# Mutating an antibody against a phage head-tail adapter protein

Target, the phage head-tail adapter protein: MAGINRTKISEKLYKQLDKKGLLKEIKILRIGKNAYKEKLNDLYVCTVKGFYYRKETRINISATESATLNSNYSERVLIIYDEESKKIKQDDYFTLAETKYKIIDTGNAENIIYDMQLDRS

Starting Fv (heavy chain HC, light chain LC, each numbered sequentially): VH: QVQLLQGGAGLLKPSETLSLTCAVYGGSVSDDDWSWIRQPPGKGLEWIGEIEDSGTTNYNPSLESRISISVDTSKNQVFLRVRFVTAADTAVYFCSGEDDEILPGSGPGIWGQGTMVTVSS VL: DIVMTQSPLSLPVTPGEPASISCRSSQSVQLFSELSALVWYLQKPGQAPHLLIYLESFRASGVPGRFSGSGSGTDFTLKISRVEVEDVGVYYCMQYLQLPPTFGQGTKLEIK

Structure prediction before any mutation:
């Protein structure tokens, strides 16, 4: 499916994002719970560099969906796949520019890059 | 604000070598990838090749044996040479670079004005 | 080579009306989960092409909001919500996922 250029394009993209100062430091946290599912202090997972972006999505209108503005845009972050970032799991969260984001899906692209789907919490 | 200024006018005879220049203003030739694209009169666009910031070249396989792309960092210029031209090489030739005001990895972004090259019969 | 096929090749429109241009690739040009190595250009009469949309759906700097791009791995659409006279020219899609990058045949948008 993907050609050999995909890896090269991905690496070039990340190099240039870093060169232009567009990668932001992101501290990934996880909600801690004990065996009784009691909420504990947040657990530190890792610190990574990522690129936040938004992508316009198709509008789906139904009586059961109340978040129509959020369904118009997919909020996402690109994070390079490496030994630190592979620790990240669904439901981990971080704060960027004073907004808290929860990771809905890591979006692993062939162990090259994560294109993660985010939700505001 | 990178701008590209192409030099030369091209009236060539068959078997001659086409040589074109592309002067880069408002940026460094060393910082980005540079591409050449051509358009035969009244027809569509054909990608010729590129030179990466590393100096690596990638050429369209259909033309690979006849073309070379190079840079001169002291003059801040990109060059295209096409050997053994025929009437089929008659086209407007464009140089192109990455647009600094958008996300990297977007392909050819800014374009020179074009140079008309005519190969007589 | 990845073949890019545009339709329609000629698109006469009345100003103020919407327009839609299709681009299909012979194989996937998907780069990431939600991004594709797919670009749209406009070539106005007598000019070089200029960038409209990159990575499938991002508008280039200075491109009016009436332009939007969308798609899925092999099927891409450029939409103009309300065509203006200044939008005339030839529209090209291009993939750059695989060597060589390839263009569609072009769609000529004209005012009727």
């Amino acid at each position: 499916m993907a050609g050999i250029n995909r890896t090269k394009i991905s690496e070039k993209l990340y190099k240039q994002l870093d060169k232009k100062g567009l990668l932001k430091e992101i501290k990934i946290l996880r909600i801690g719970k004990n065996a009784y599912k009691e909420k504990l202090n947040d657990l530190y997972v890792c610190t990574v560099k990522g690129f936040y972006y938004r992508k316009e999505t198709r509008i789906n209108i139904s009586a059961t969906e109340s978040a129509t503005l959020n369904s118009n845009y997919s909020e996402r972050v690109l994070i390079i796949y490496d030994e630190e970032s592979k620790k990240i799991k669904q439901d981990d969260y971080f704060t960027l520019a004073e907004t808290k984001y929860k990771i809905i899906d890591t979006g692993n692209a062939e162990n090259i890059i994560y294109d993660m789907q985010l939700d505001r919490s | 604000q990178v701008q590209l200024l192409q030099g030369g006018a091209g009236l060539l005879k068959p078997s001659e070598t086409l040589s074109l220049t592309c002067a880069v203003y408002g940026g460094s030739v060393s910082d980005d990838d540079w591409s050449w694209i051509r358009q035969p009169p009244g027809k569509g666009l054909e990608w010729i090749g590129e030179i990466e910031d590393s100096g690596t070249t990638n050429y369209n396989p259909s033309l690979e044996s006849r073309i070379s792309i190079s840079v001169d960092t002291s003059k801040n210029q990109v060059f295209l040479r096409v050997r053994f031209v025929t009437a089929a090489d008659t086209a407007v030739y464009f140089c192109s670079g990455e647009d600094d005001e958008i996300l990297p990895g977007s392909g050819p972004g800014i374009w020179g004005q074009g140079t008309m090259v005519t190969v007589s019969s | 080579d990845i073949v890019m096929t545009q339709s329609p090749l000629s698109l006469p429109v009345t100003p103020g009306e919407p327009a839609s241009i299709s681009c299909r690739s012979s194989q996937s040009v998907q780069l990431f989960s939600e991004l594709s190595a797919l670009v749209w250009y406009l070539q106005k009469p007598g000019q070089a092409p200029h960038l409209l949309i990159y990575l499938e759906s991002f508008r280039a700097s200075g491109v009016p909001g009436r332009f939007s791009g969308s798609g899925s791995g092999t099927d891409f659409t450029l939409k103009i919500s309300r065509v203006e006279v200044e939008d005339v020219g030839v529209y090209y899609c291009m993939q750059y996922l695989q060597l060589p990058p390839t263009f569609g045949q072009g769609t000529k948008l004209e005012i009727k």

All structures and binding effects here are computed predictions, not measurements.

## Round 1: LC L31Y + S57T + L97F

LC L31 rests against the target's R6 and I9, with a backbone hydrogen bond to R6. LC L97 also meets target R6, and LC S57 grazes target K55.

The predicted effect is negative, so the starting design remains the baseline. No reliable pose emerges, though two new rings may crowd target R6.

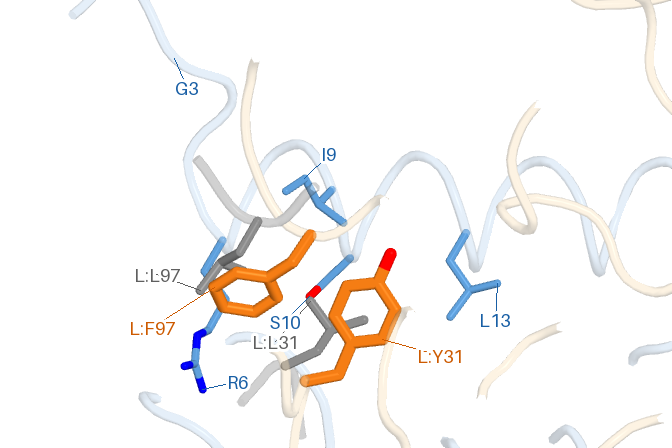
LC L31Y + L97F near target R6 and I9, with old side chains gray, new ones orange and target residues blue. Each close-up shows one of several predicted models, with close polar atoms joined by dashes; only those that persist from model to model count as bonds in the text.

## Round 2: HC D33I + LC L31R + LC F32Y

HC D33 forms a salt bridge with target K12. LC L31 contacts target R6 and I9, while LC F32 nestles among target S10, L13, L78, I113 and D115.

These mutations are predicted to destabilize the complex greatly and are dropped. The pose is uncertain, but losing a salt bridge and placing arginine beside target R6 are plausible costs.

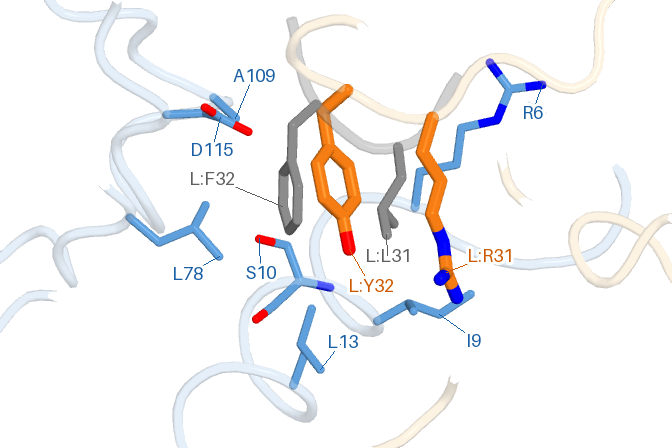
LC F32Y + L31R near target R6, L13 and D115.

## Round 3: HC E52Y + LC L31D + LC L97T

HC E52 pairs with target K8, and both LC leucines lean on target R6.

The predicted effect is strongly negative, and the baseline stands. With no dependable pose, we can only suspect that removing a charge pair and two hydrophobic side chains sacrifices too much.

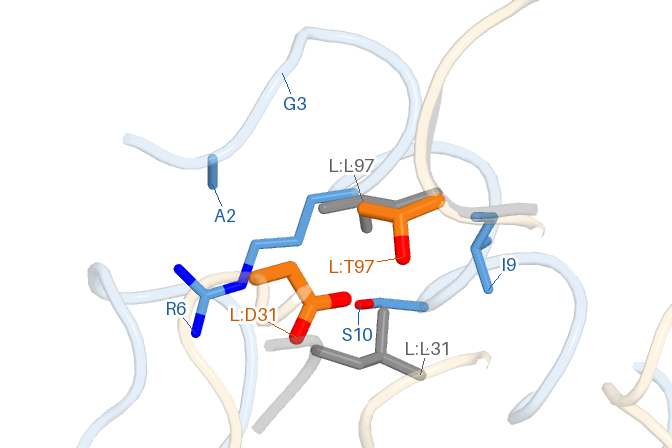
LC L97T + L31D, overlaid on the baseline pose, near target R6 and I9.

## Round 4: LC F32L + L97R + L99A

LC F32 occupies the patch around target L13 and I113, LC L97 touches target R6, and LC L99 has no lasting contact.

Predicted stability is essentially unchanged, and nothing is kept. LC L32 retains target L78, I113 and D115, LC R97 puts a like charge by target R6, and LC A99 meets target I4. Several HC salt bridges rearrange, so gains and losses may cancel.

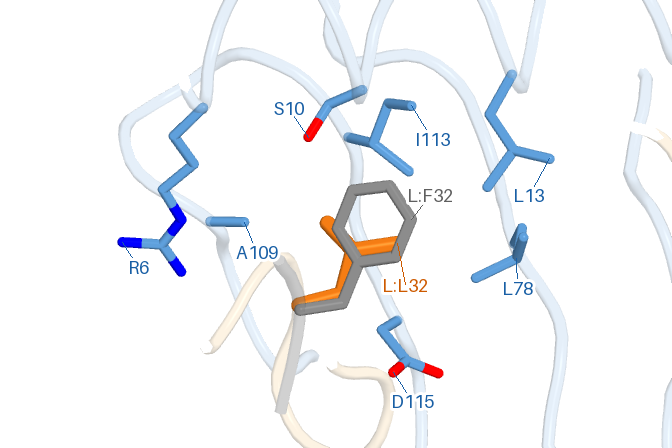
LC F32L among target L13, L78, I113 and D115.

## Round 5: HC L103I + LC Q98F

HC L103 lies against target F51, while LC Q98 only brushes target G3.

The pair is predicted to be neutral, leaving the baseline in place. HC I103 preserves the contact, as expected of a similar side chain. LC F98 reaches target I4 without evident benefit.

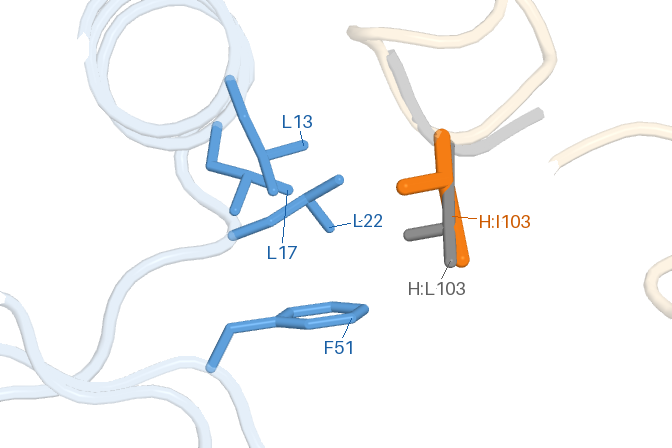
HC L103I beside target L22 and F51.

## Round 6: HC L103Y + LC S33K

HC L103 contacts target F51. LC S33 sits against target D115 and shares a backbone hydrogen bond with it.

The predicted effect is positive, and both mutations enter the baseline. The old contacts survive, while HC Y103 extends to target L22 and LC K33 forms a salt bridge with target D105. Either the broader ring or the complementary charge could account for the gain.

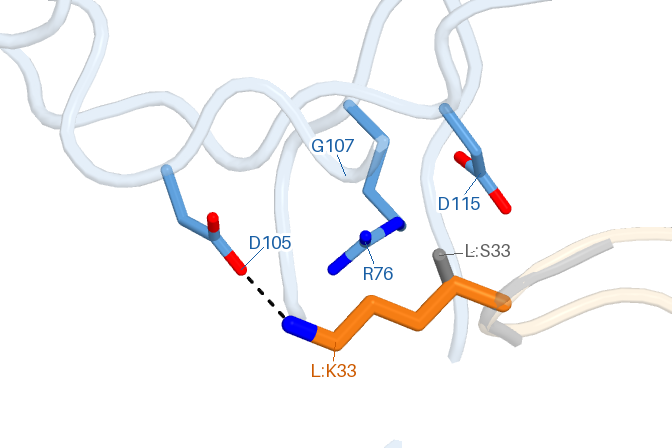
LC S33K near target D105 and D115.

## Round 7: HC G105P + LC E34A + LC S57F

HC G105 has a backbone hydrogen bond to target Q16. LC E34 salt-bridges target K55, touches target R76 and makes backbone hydrogen bonds to target K55 and D115. LC S57 hardly reaches that lysine.

Together they are predicted to stabilize the complex, and all three carry forward. HC P105 presses on target K12 and L13, and LC F57 covers target R54 and K55. LC A34 loses only its salt bridge. Added packing, perhaps along the hydrocarbon stems of these basic residues, seems to outweigh that loss.

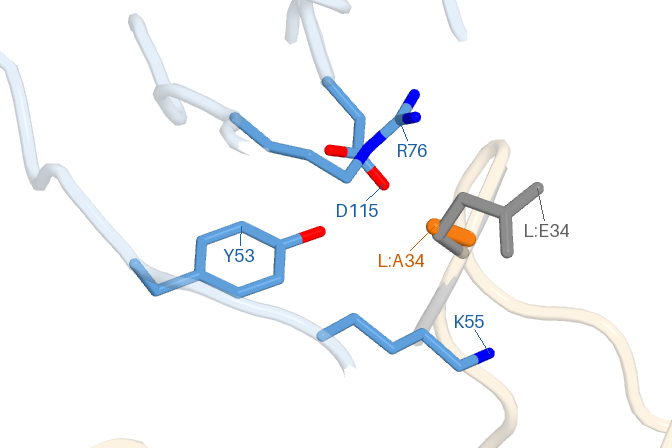
LC E34A near target K55, R76 and D115.

## Round 8: LC F32H + A34W

LC F32 contacts target S10, L13, I113 and D115. LC A34 lies against target R76, its backbone bonded to target K55 and D115.

A large destabilization is predicted, so both are discarded. No trustworthy pose is available. Histidine may be too polar for its patch, or tryptophan too bulky where the backbone approaches so closely.

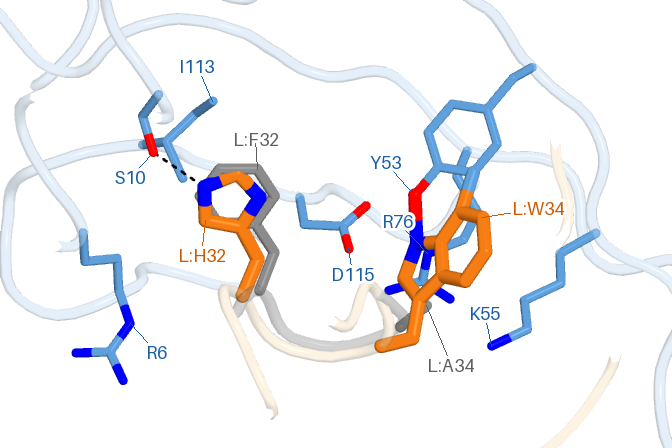
LC F32H + A34W near target K55, I113 and D115.

## Round 9: HC I102G + LC L97I

Both original residues make backbone hydrogen bonds, HC I102 to target K20 and LC L97 to target N5.

The prediction barely moves, and the baseline stays. HC G102 keeps its bond, suggesting that the isoleucine side chain contributes little. LC I97 only skims target I4, N5 and I9.

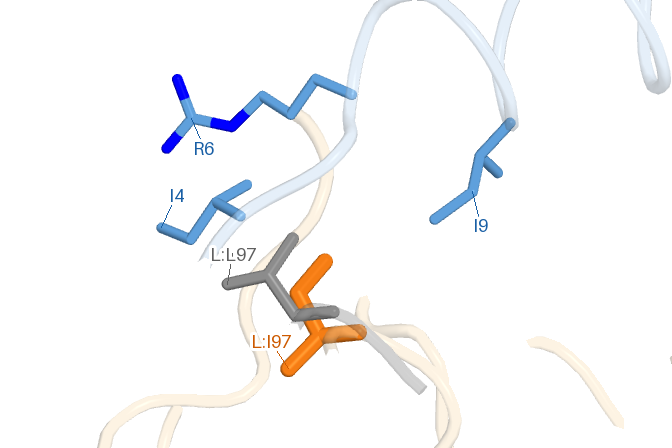
LC L97I near target I4, R6 and I9.

## Round 10: HC D33H + LC L97Q

HC D33 holds target K12 in a salt bridge, and the LC L97 backbone bonds to target N5.

Here the predicted effect is negative, and neither is retained. HC H33 scarcely meets the lysine, LC Q97 settles against target I4, and LC K33 loses its backbone bond to target D115. The broken charge pair is a likely cause, though it is not tested alone.

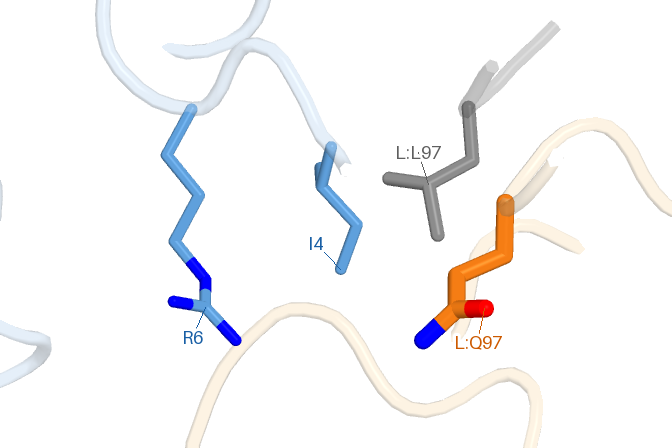
LC L97Q beside target I4 and R6.

## Round 11: HC I102E + P104V

HC I102 bonds through its backbone to target K20, while HC P104 now only grazes target L13.

No clear change is predicted, so the baseline holds. HC V104 makes firmer contact with target L13, but HC E102 loses the backbone bond, possibly offsetting that gain.

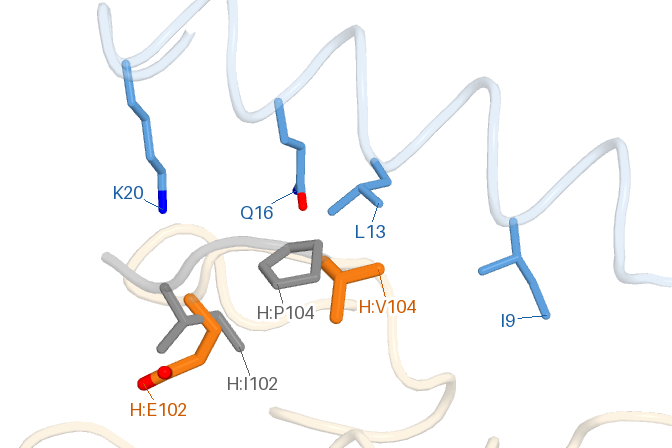
HC P104V + I102E near target L13, Q16 and K20.

## Round 12: HC I102Y + LC Q30Y + LC K33Y

HC I102 and LC Q30 make backbone hydrogen bonds to target K20 and R6, respectively. LC K33 engages target D105 and D115.

This set is predicted to destabilize the complex severely and is rejected. The first two bonds persist, but LC Y33 leaves both aspartates for target G107 and N108. Abandoning that acidic patch is the likeliest explanation.

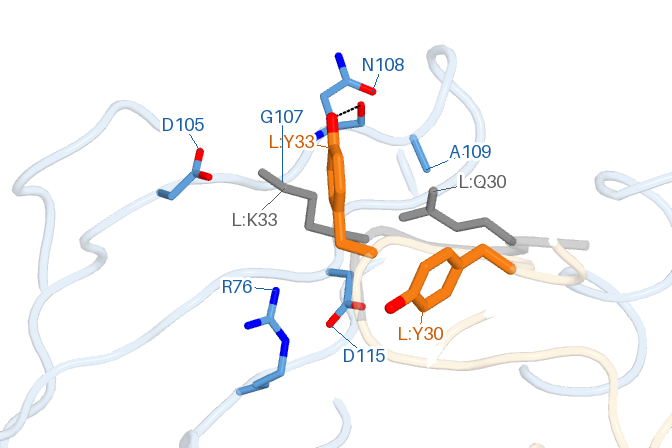
LC K33Y + Q30Y with target D105, N108 and D115.

## Round 13: HC I102E + HC P104L + LC Q98T

HC I102 has its backbone bond to target K20. HC P104 lightly touches target L13, as LC Q98 does target A2 and N5.

With a positive predicted effect, this becomes the baseline. HC L104 fits against target L13, L17 and F51, HC E102 makes backbone bonds to target Q16 and K20, and LC T98 stays peripheral. Round 11 had the same glutamate without a gain, which suggests that leucine's longer reach than valine matters, although LC Q98T could contribute.

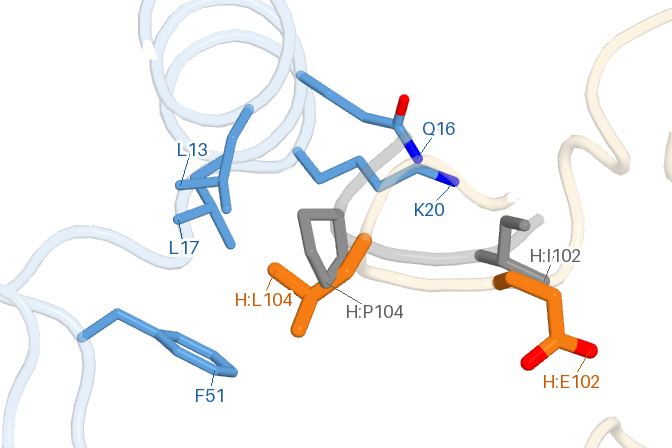
HC P104L + I102E near target L13, L17, K20 and F51.

## Round 14: HC D33N + HC P105Y + LC L31E

HC D33 pairs with target K12, HC P105 rests on target K12 and L13, and LC L31 contacts target R6 and I9.

The trio is predicted to destabilize the complex and is not kept. The pose shifts: HC N33 barely reaches target K12, HC Y105 meets target I9 and K12, and LC E31 trades target R6 for hydrogen bonds to target S10. HC E52 also loses its salt bridge with target K8. The new polar contacts apparently fail to replace the old ones.

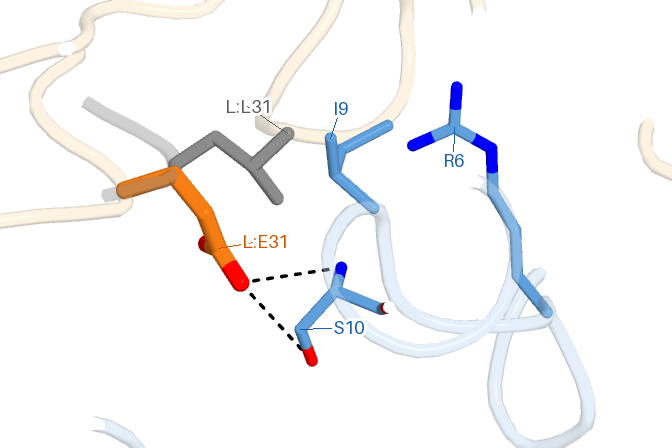
LC L31E near target R6, I9 and S10.

## The final design

The best design comes from round 13: VH: QVQLLQGGAGLLKPSETLSLTCAVYGGSVSDDDWSWIRQPPGKGLEWIGEIEDSGTTNYNPSLESRISISVDTSKNQVFLRVRFVTAADTAVYFCSGEDDEEYLPSGPGIWGQGTMVTVSS VL: DIVMTQSPLSLPVTPGEPASISCRSSQSVQLFKALSALVWYLQKPGQAPHLLIYLEFFRASGVPGRFSGSGSGTDFTLKISRVEVEDVGVYYCMQYLTLPPTFGQGTKLEIK

It carries HC I102E + L103Y + P104L + G105P and LC S33K + E34A + S57F + Q98T. Its complex is predicted to be far more stable than the starting one, with moderate confidence in the modelled interface.

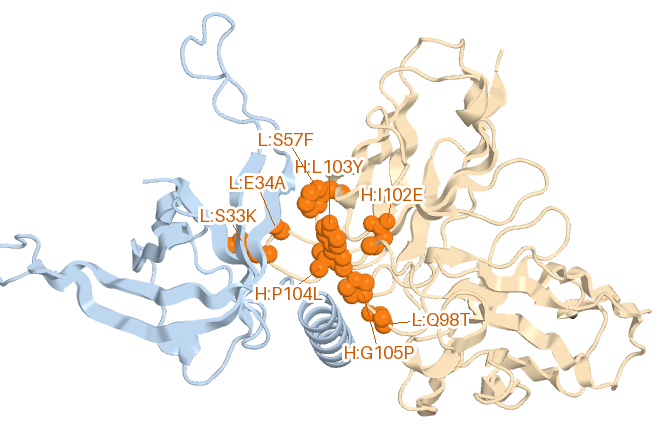
The final complex, with the target pale blue, the binder pale orange and mutated side chains as orange spheres.

## What this target wants

The predictions favor acids facing the target's helical lysines: HC D33 and E98 at K12, HC E50 and E52 at K8, and HC D53 at K15. Opposite target D105 and D115, they favor lysine at LC 33.

They also favor broad nonpolar packing. HC Y103, L104 and P105 cover target L13, L17, L22 and F51, while LC F57 and F58 meet the strand around target Y53. Hydrophobic residues suit LC 31 and 32, and alanine suffices at LC 34, where the backbone supplies the hydrogen bonds.

Every variant replacing HC D33 or LC L31 fares worse in the predictions. They also argue against tyrosine at HC 52 or LC 33, polar rings at LC 32 and tryptophan at LC 34. Because the mutations always come in groups, each of these preferences remains an inference.